# Mutating a nanobody against a CdiI immunity protein

The starting design is a 112-residue nanobody (VHH) that meets its target with all three CDR loops. The target is a CdiI immunity protein domain-containing protein from an Acetobacteraceae bacterium. Every structure here is computed, and every statement about affinity is a prediction with no experiment behind it.

Target sequence: MSKMSLTKLRSWEKRFPELCHFLRCYLNNMIFEELDQGETTEEITILMVQNQFRTYSKKVLEQLSELIALIKKGKIDANQFLKEIWSEKLYEYNHISTLEWFEIIEKILKENVPKRKKDPLDPDDFED

Starting nanobody: EVQLVESGGGLVQAGGSLRLSCVASGIDVYRSPLAWYRQPPGNERDWVATIMIFLTKYADSVKGRFTVSRDNAKNTLYLQMNSLEPEDTATYYCWDPYYGIWGQGTLVTVSS

This is the structural model for those sequences.
Amino acid sequence: MSKMSLTKLRSWEKRFPELCHFLRCYLNNMIFEELDQGETTEEITILMVQNQFRTYSKKVLEQLSELIALIKKGKIDANQFLKEIWSEKLYEYNHISTLEWFEIIEKILKENVPKRKKDPLDPDDFED
Amino acid sequence: EVQLVESGGGLVQAGGSLRLSCVASGIDVYRSPLAWYRQPPGNERDWVATIMIFLTKYADSVKGRFTVSRDNAKNTLYLQMNSLEPEDTATYYCWDPYYGIWGQGTLVTVSS
């Protein structure tokens, strides 16, 4: 019996590589059990922006904005997208829609990506 | 190619300490989320701890006794295990959630 289609996951990873990585690895209720320790989507997203490479954070924002636009046009179902990338919305956000949750993340990224401080370990911060 | 190699397991008496290492290649330990899991003999693999950038989370059963850390220069993730109990006996694994890659494991045996 097939559990989850690897074809669907791979297809999303080709289209939205950094976004899938961020959602699966940092904001995924299924993998990290973060609910027991209480970090919010805002806290995690800000820490990602400050500590990942600048190009990663910019690509997450670009890909998320594209995904939101496709969801609003009815081309992609937000809940099905999360399921197909093997991710789950953080439990504390079950009272809002997945689209609203994505819009919260987008707002945080838009506010913080331009304000990201230079990181001496990030080669992208020192290119002209 | 991503690889994770655990070491530092062994036999220790209850109340003792051990430090496990996970040497990574193909990823940057400093910026990658990584986790420790353990599999007690005859049981399922259990989550122990996760390090995400600057966030560290622990299973309740190890909180206050285990500490995850990393050494960026050696590209190595550590698990410092203190106040060990016989129930901590398990094979310990390092895990990369994005690539789905496990290390080979290192056996920890805690005797009474």
């Amino acid at each position: 019996m097939s559990k989850m289609s690897l074809t669907k996951l791979r297809s999303w990873e080709k289209r939205f590589p950094e976004l899938c990585h961020f959602l699966r690895c940092y904001l995924n209720n299924m993998i990290f059990e973060e609910l027991d320790q209480g970090e919010t989507t805002e806290e995690i997203t800000i820490l990602m922006v400050q500590n990942q490479f600048r190009t990663y954070s910019k690509k997450v924002l670009e890909q998320l904005s594209e995904l939101i636009a496709l969801i609003k046009k009815g081309k992609i179902d937000a809940n099905q997208f999360l399921k197909e990338i093997w991710s789950e919305k953080l439990y504390e956000y079950n009272h809002i829609s997945t689209l609203e949750w994505f819009e919260i993340i987008e707002k945080i990224l838009k506010e913080n990506v331009p304000k990201r401080k230079k990181d001496p370990l990030d080669p992208d911060d020192f290119e002209d | 190619e991503v690889q994770l190699v655990e070491s530092g397991g062994g036999l220790v008496q209850a109340g003792g300490s051990l430090r496990l290492s996970c040497v990574a290649s193909g990823i940057d330990v400093y910026r990658s989320p990584l986790a420790w899991y353990r599999q007690p003999p005859g049981n399922e693999r259990d989550w122990v701890a996760t390090i995400m950038i600057f966030l560290t989370k622990y299973a309740d059963s190890v909180k206050g006794r285990f500490t995850v850390s990393r050494d960026n220069a050696k590209n190595t993730l550590y698990l410092q295990m203190n106040s060990l109990e016989p129930e901590d006996t398990a094979t310990y694994y390092c895990w990369d959630p994005y690539y789905g890659i496990w290390g080979q494991g290192t056996l920890v045996t805690v005797s009474s």

Numbering runs sequentially along each chain, not by an antibody scheme. The nanobody's P33 in CDR1 rests on target C25 and Y26. In CDR2, its M52 lies against target Y26 and F32, while in CDR3 its P97 and Y98 cover target H21, C25 and I31.

Each mutant is compared with the reference, meaning the best design so far. Mutations always refer to the nanobody.

## R31I + T50I + F54R

R31 in CDR1 hydrogen-bonds with target Y26, N51 and Q52, packs against F53 and pairs with D119, but lies near the positive R116. In CDR2, T50 has no steady partner and F54 touches target N51.

Predicted affinity increases, and this mutant becomes the reference. The nanobody shifts: its I31 keeps a backbone hydrogen bond to target Q52, I50 reaches target I31, and R54 takes over the salt bridge to target D119. Adding hydrophobic contact while preserving that charge pair may explain the gain, though the three contributions cannot be separated.

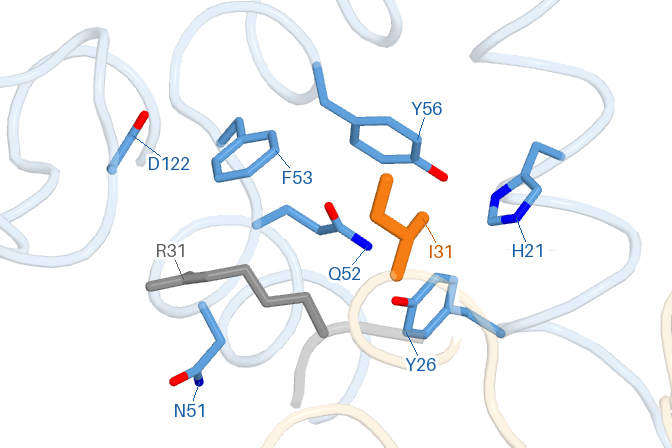
R31I near target Y26, N51, Q52 and F53, with the old side chain gray, the new one orange and target residues blue. Each close-up shows one of several predicted models, with close polar atoms joined by dashes; a bond that most other predictions lack is treated as absent in the text.

## I53P

I53 in CDR2 leans on target N51. Proline here is expected to enhance affinity, and it is carried forward. The ring settles against target Q52 and F53, and the neighboring R54 gains a backbone-to-backbone hydrogen bond with target N51. Proline restricts backbone rotation, so it may hold the loop in a shape that suits this stretch.

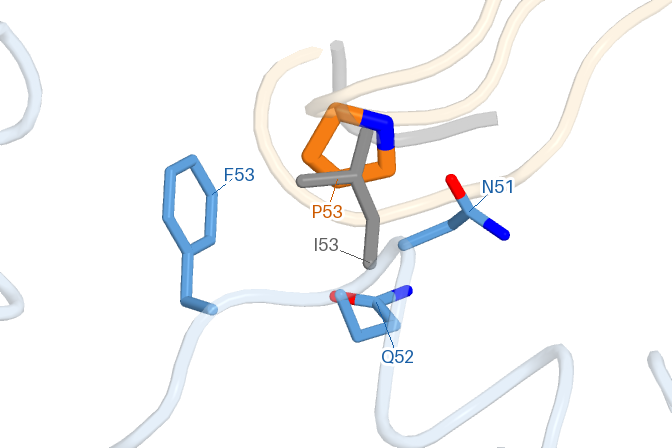
I53P beside target N51, Q52 and F53, with the old binder overlaid on the new pose.

## P53T + L55K + K57F

These CDR2 residues cover several spots: P53 touches target Q52 and F53, L55 touches N51, and K57 touches L35.

Predicted affinity decreases. T53 adds a hydrogen bond to target Q52 and F57 stays on L35, but K55 only grazes N51, and R54 loses its contacts with target R116 and D125. A loosened loop is one possible cause.

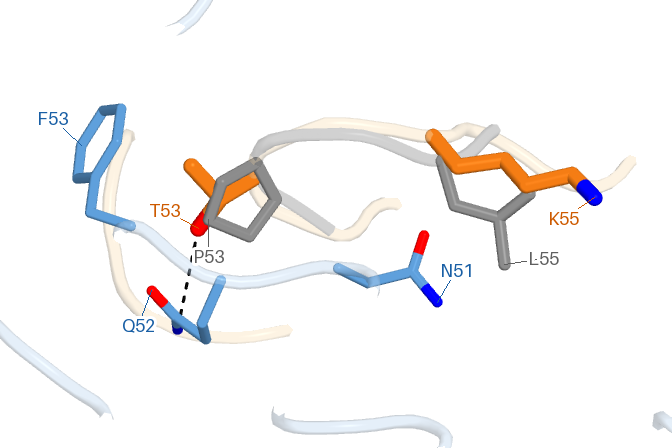
P53T and L55K next to target N51, Q52 and F53.

## Y30R + M52F + R54N

Y30 in CDR1 rests on target F53, and M52 on target Y26, F32 and N51. R54, besides holding target N51, pairs with D119, D122 and D125 in the acidic tail.

The combination is expected to reduce affinity. R30 still touches target F53, and F52 lies against target Y26, L35 and L47. N54 hydrogen-bonds to the backbone of target N51 but, being neutral, forms no salt bridges, which plausibly accounts for part of the loss.

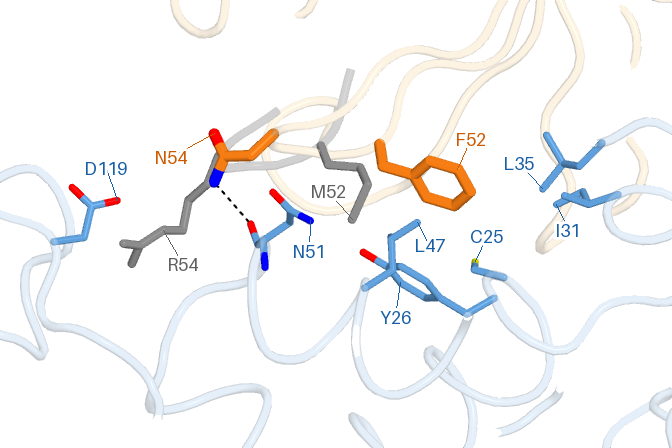
R54N and M52F among target Y26, L35, L47, N51 and D119.

## Y98E

Y98 in CDR3 spreads across target E13, H21, R24 and C25, hydrogen-bonding to E13 and, through its backbone, to R24.

With glutamate, predicted affinity increases, giving a new reference. E98 stays against target R24 and C25 and forms a salt bridge with R24. A complementary charge appears to be worth more here than the broader reach of a ring.

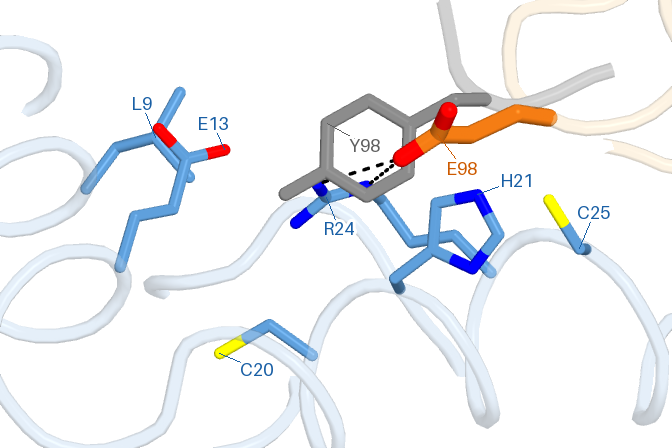
Y98E with target E13, H21, R24 and C25.

## Y30R + P33I + L55R

In the reference, Y30 packs against target F53 and D124 and hydrogen-bonds to D124. P33 sits on target C25 and Y26, and L55 on N51.

Predicted affinity goes down. I33 and R55 keep their predecessors' partners, but R30 lets go of target D124, and the nanobody's S32 loses a hydrogen bond to target H21. This suggests that CDR1 fits less well.

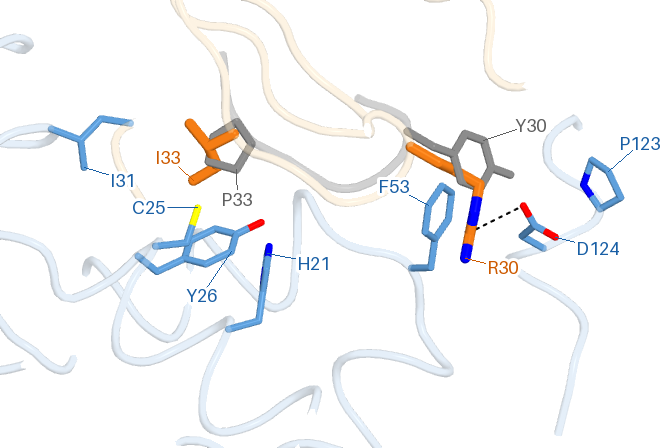
P33I and Y30R near target C25, Y26, F53 and D124.

## R54Y + K57S + Y99W

R54 contacts target N51, Q52 and R116 and forms salt bridges with D119 and D122. K57 hydrogen-bonds to the backbone of target L35, while Y99 in CDR3 just brushes E13 and R24.

This mutant is expected to reduce affinity sharply. It cannot be placed reliably on the target, so its contacts are unknown. Removing the charge at 54 is a suspect, but either of the other mutations could contribute.

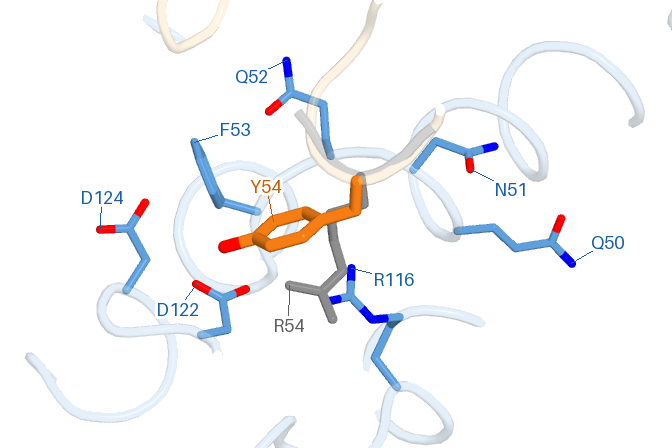
R54Y overlaid on the reference pose, near target N51, R116 and D122.

## P33M

Here only P33, the CDR1 residue on target C25 and Y26, changes. Predicted affinity decreases steeply. Methionine touches the same two residues, yet nearby contacts disappear: Y30 loses its hydrogen bond to target D124, and the nanobody's I31 and S32 lose their contacts with target H21. The compact proline probably helps position the rest of the loop.

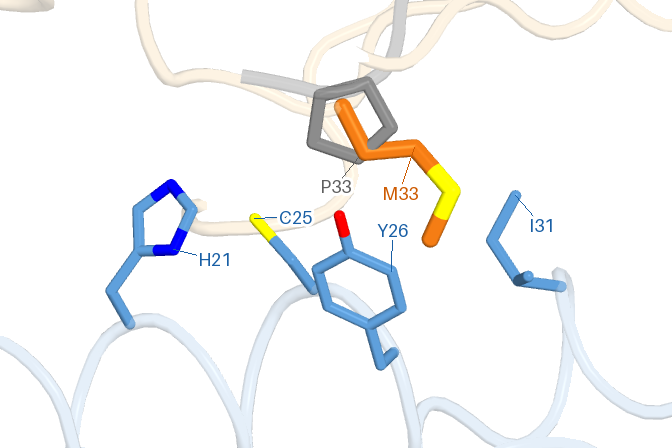
P33M against target H21, C25, Y26 and I31.

## R54F

This mutation restores the starting phenylalanine in place of the arginine that links target N51 to D119 and D122.

The result is a large decrease in predicted affinity, and no dependable binding pose emerges. Phenylalanine cannot pair with aspartates. The starting design does dock with F54, but it also has R31 to engage target D119, so the interface may need a positive charge from one position or the other.

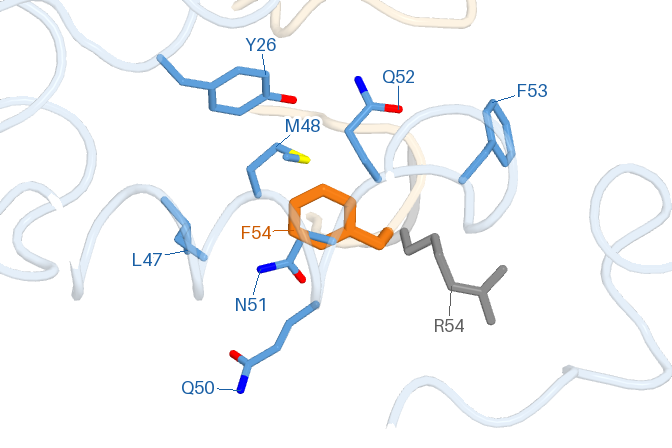
R54F overlaid on the reference pose, beside target Q50, N51, Q52 and F53.

## I50K + M52Q + P53F

In CDR2, I50 packs against target E34 and L35, M52 against target Y26, L47 and N51, and P53 against target Q52 and F53.

Together these mutations are expected to reduce affinity greatly. The nanobody moves, and new polar contacts appear: K50 pairs with target D36, and the glutamine at 52 hydrogen-bonds to target C25 and Q37. The phenylalanine lies along target N51 to F53. Meanwhile, the nanobody's I31 loses its hold on target Q52 and F53. The new bonds apparently do not make up for the disturbed packing.

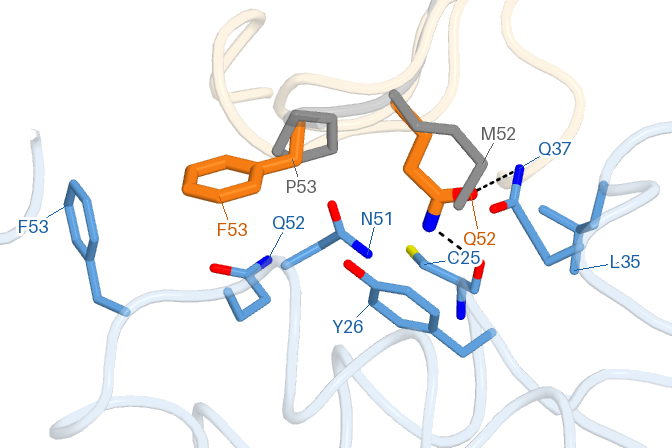
M52Q and P53F near target Y26, Q37, N51 and F53, with the old binder overlaid on the new pose.

## Y99S

Y99 makes only glancing contact with target E13 and R24. With serine in its place, predicted affinity falls sharply and the pose becomes uncertain. Such light contacts do not explain the result; the tyrosine might support the shape of CDR3.

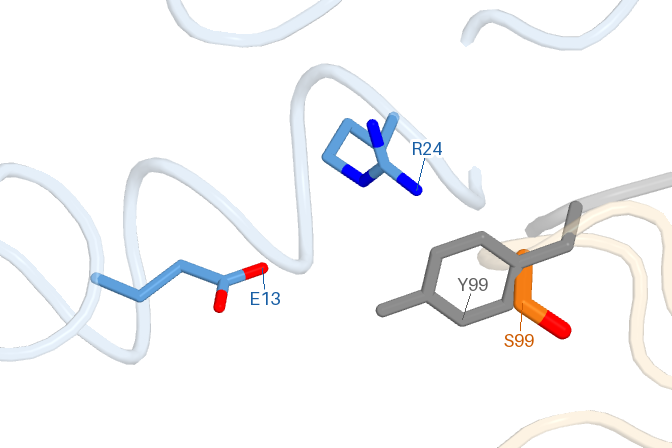
Y99S near target E13 and R24.

## M52Q + P53G + R54K

These consecutive CDR2 residues reach target Y26 and L47 through M52, Q52 and F53 through P53, and the acidic tail through R54.

Predicted affinity decreases. K54 preserves the salt bridges to target D119 and D122, and the glutamine hydrogen-bonds to target Q37, but it leaves L47 and G53 scarcely reaches the target. Keeping the charge seems insufficient when the neighboring packing is weakened.

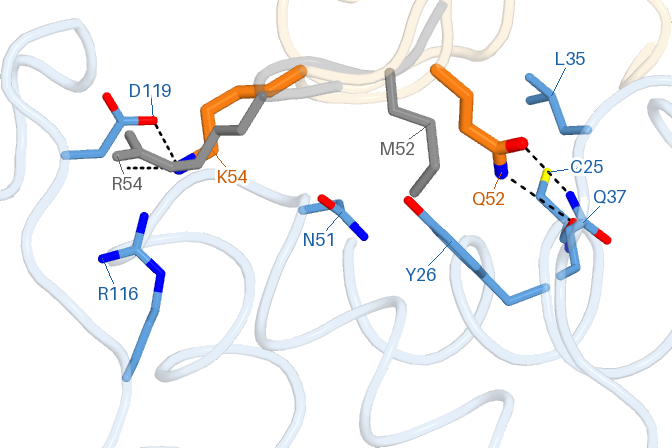
R54K and M52Q with target Y26, Q37, N51 and D119.

## P33Y

Tyrosine replaces the proline resting on target C25 and Y26. This is expected to reduce affinity severely, and no convincing complex is modelled. As with isoleucine and methionine, a larger side chain without proline's backbone constraint may unsettle CDR1.

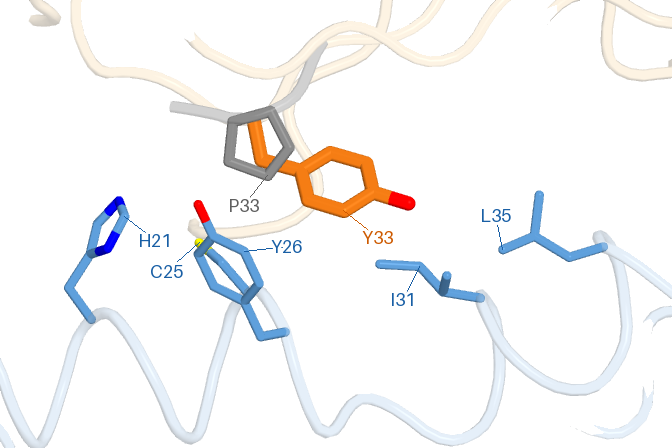
P33Y amid target H21, C25, Y26, I31 and L35.

## E98S

E98 lies against target R24 and C25 and forms a salt bridge with R24. Serine lowers predicted affinity. It touches both residues and makes a backbone hydrogen bond to target R24, but the salt bridge is gone. Since glutamate outperforms both tyrosine and serine, its negative charge is the likely advantage.

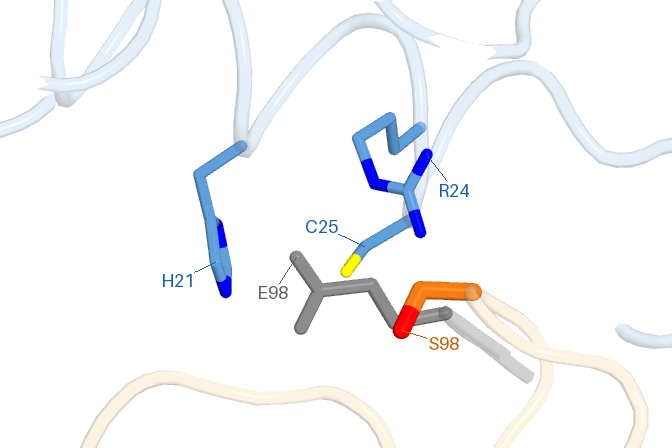
E98S beside target H21, R24 and C25.

## R54F + P97L + E98Y

R54 pairs with target D119 and D122, P97 in CDR3 touches target I31, and E98 pairs with target R24.

Predicted affinity drops a long way, leaving no trustworthy pose. Both charged anchors are removed at once. R54F alone already causes a large loss, so this mutant says little about leucine at 97.

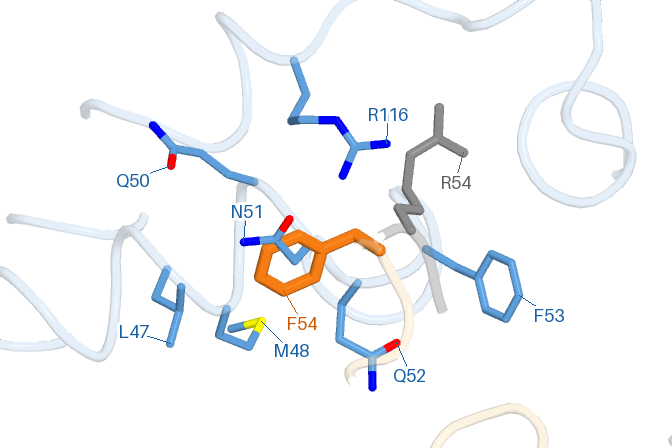
R54F overlaid on the reference pose, near target Q50, N51 and R116.

## K57V

K57 in CDR2 hydrogen-bonds to the backbone of target L35. Valine is expected to enhance affinity, and this mutant becomes the reference. V57 packs against that leucine, framework W47 gains a hydrogen bond to target E34, and M52 trades target Y26 for F32. A compact hydrophobic side chain probably suits L35 better than a long, charged one.

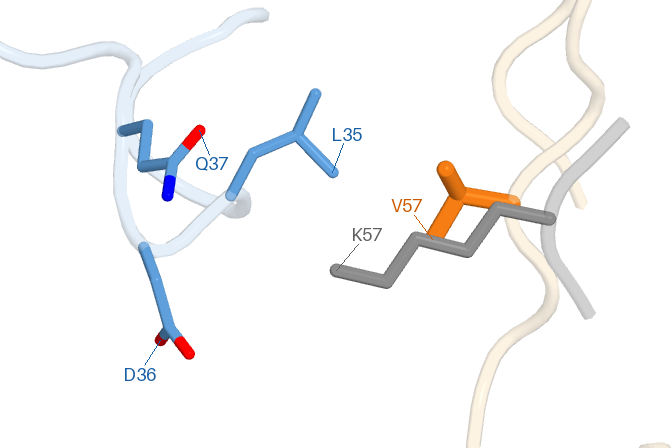
K57V next to target L35, D36 and Q37.

## P53S

P53 rests against target Q52 and F53. Changing it to serine brings a steep decrease in predicted affinity, with no reliable pose to inspect. Every mutant that replaces this proline fares worse, which fits the idea that its ring shapes CDR2.

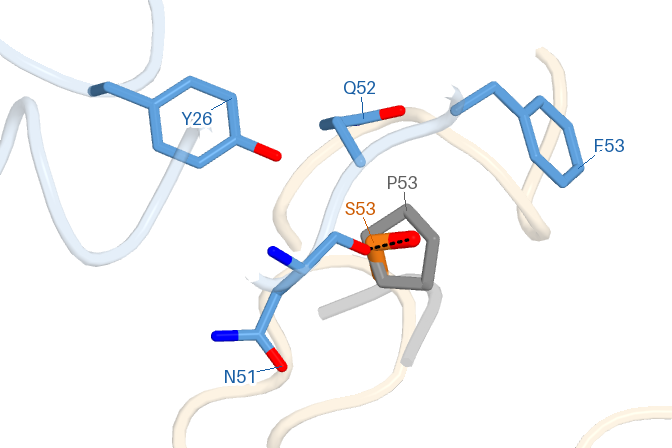
P53S near target Y26, N51, Q52 and F53.

## What this target wants

The best design carries R31I + T50I + I53P + F54R + K57V + Y98E. Its interface is confidently modelled, and its predicted affinity is far above that of the start.

Final nanobody: EVQLVESGGGLVQAGGSLRLSCVASGIDVYISPLAWYRQPPGNERDWVAIIMPRLTVYADSVKGRFTVSRDNAKNTLYLQMNSLEPEDTATYYCWDPEYGIWGQGTLVTVSS

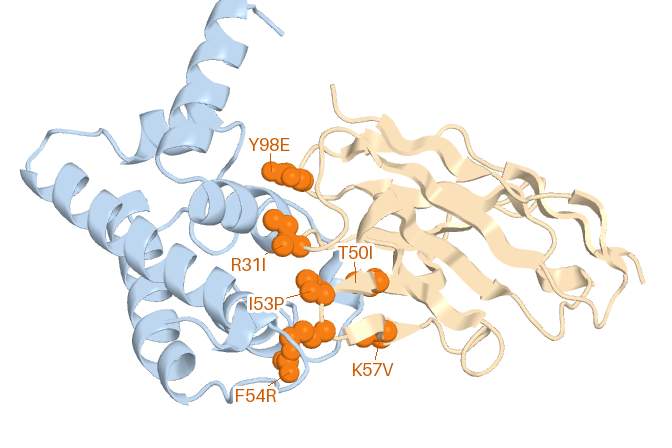
The final complex, with the target pale blue, the nanobody pale orange and side chains that differ from the start as orange spheres.

The predictions favor a hydrophobic core with well-placed charges around it. The nanobody's I50, M52 and V57 cover target I31, F32, L35 and L47, while its Y30 and I31 meet target F53. Of these, only V57 is tested as a single mutation. Arginine at 54 follows target N51 and reaches the acidic tail at D119, and glutamate at 98 pairs with target R24.

They also favor proline at 33, against target C25 and Y26, and at 53, against target Q52 and F53. Tyrosine at 99 is worth keeping, and in the final model it hydrogen-bonds to target E13 and touches R24 and W86.

The changes to avoid, by these predictions, are replacing either proline, neutralizing 54 or 98, and shrinking 99 to serine. Polar residues at 50 and 52 also look unpromising, although they appear only in combined mutants.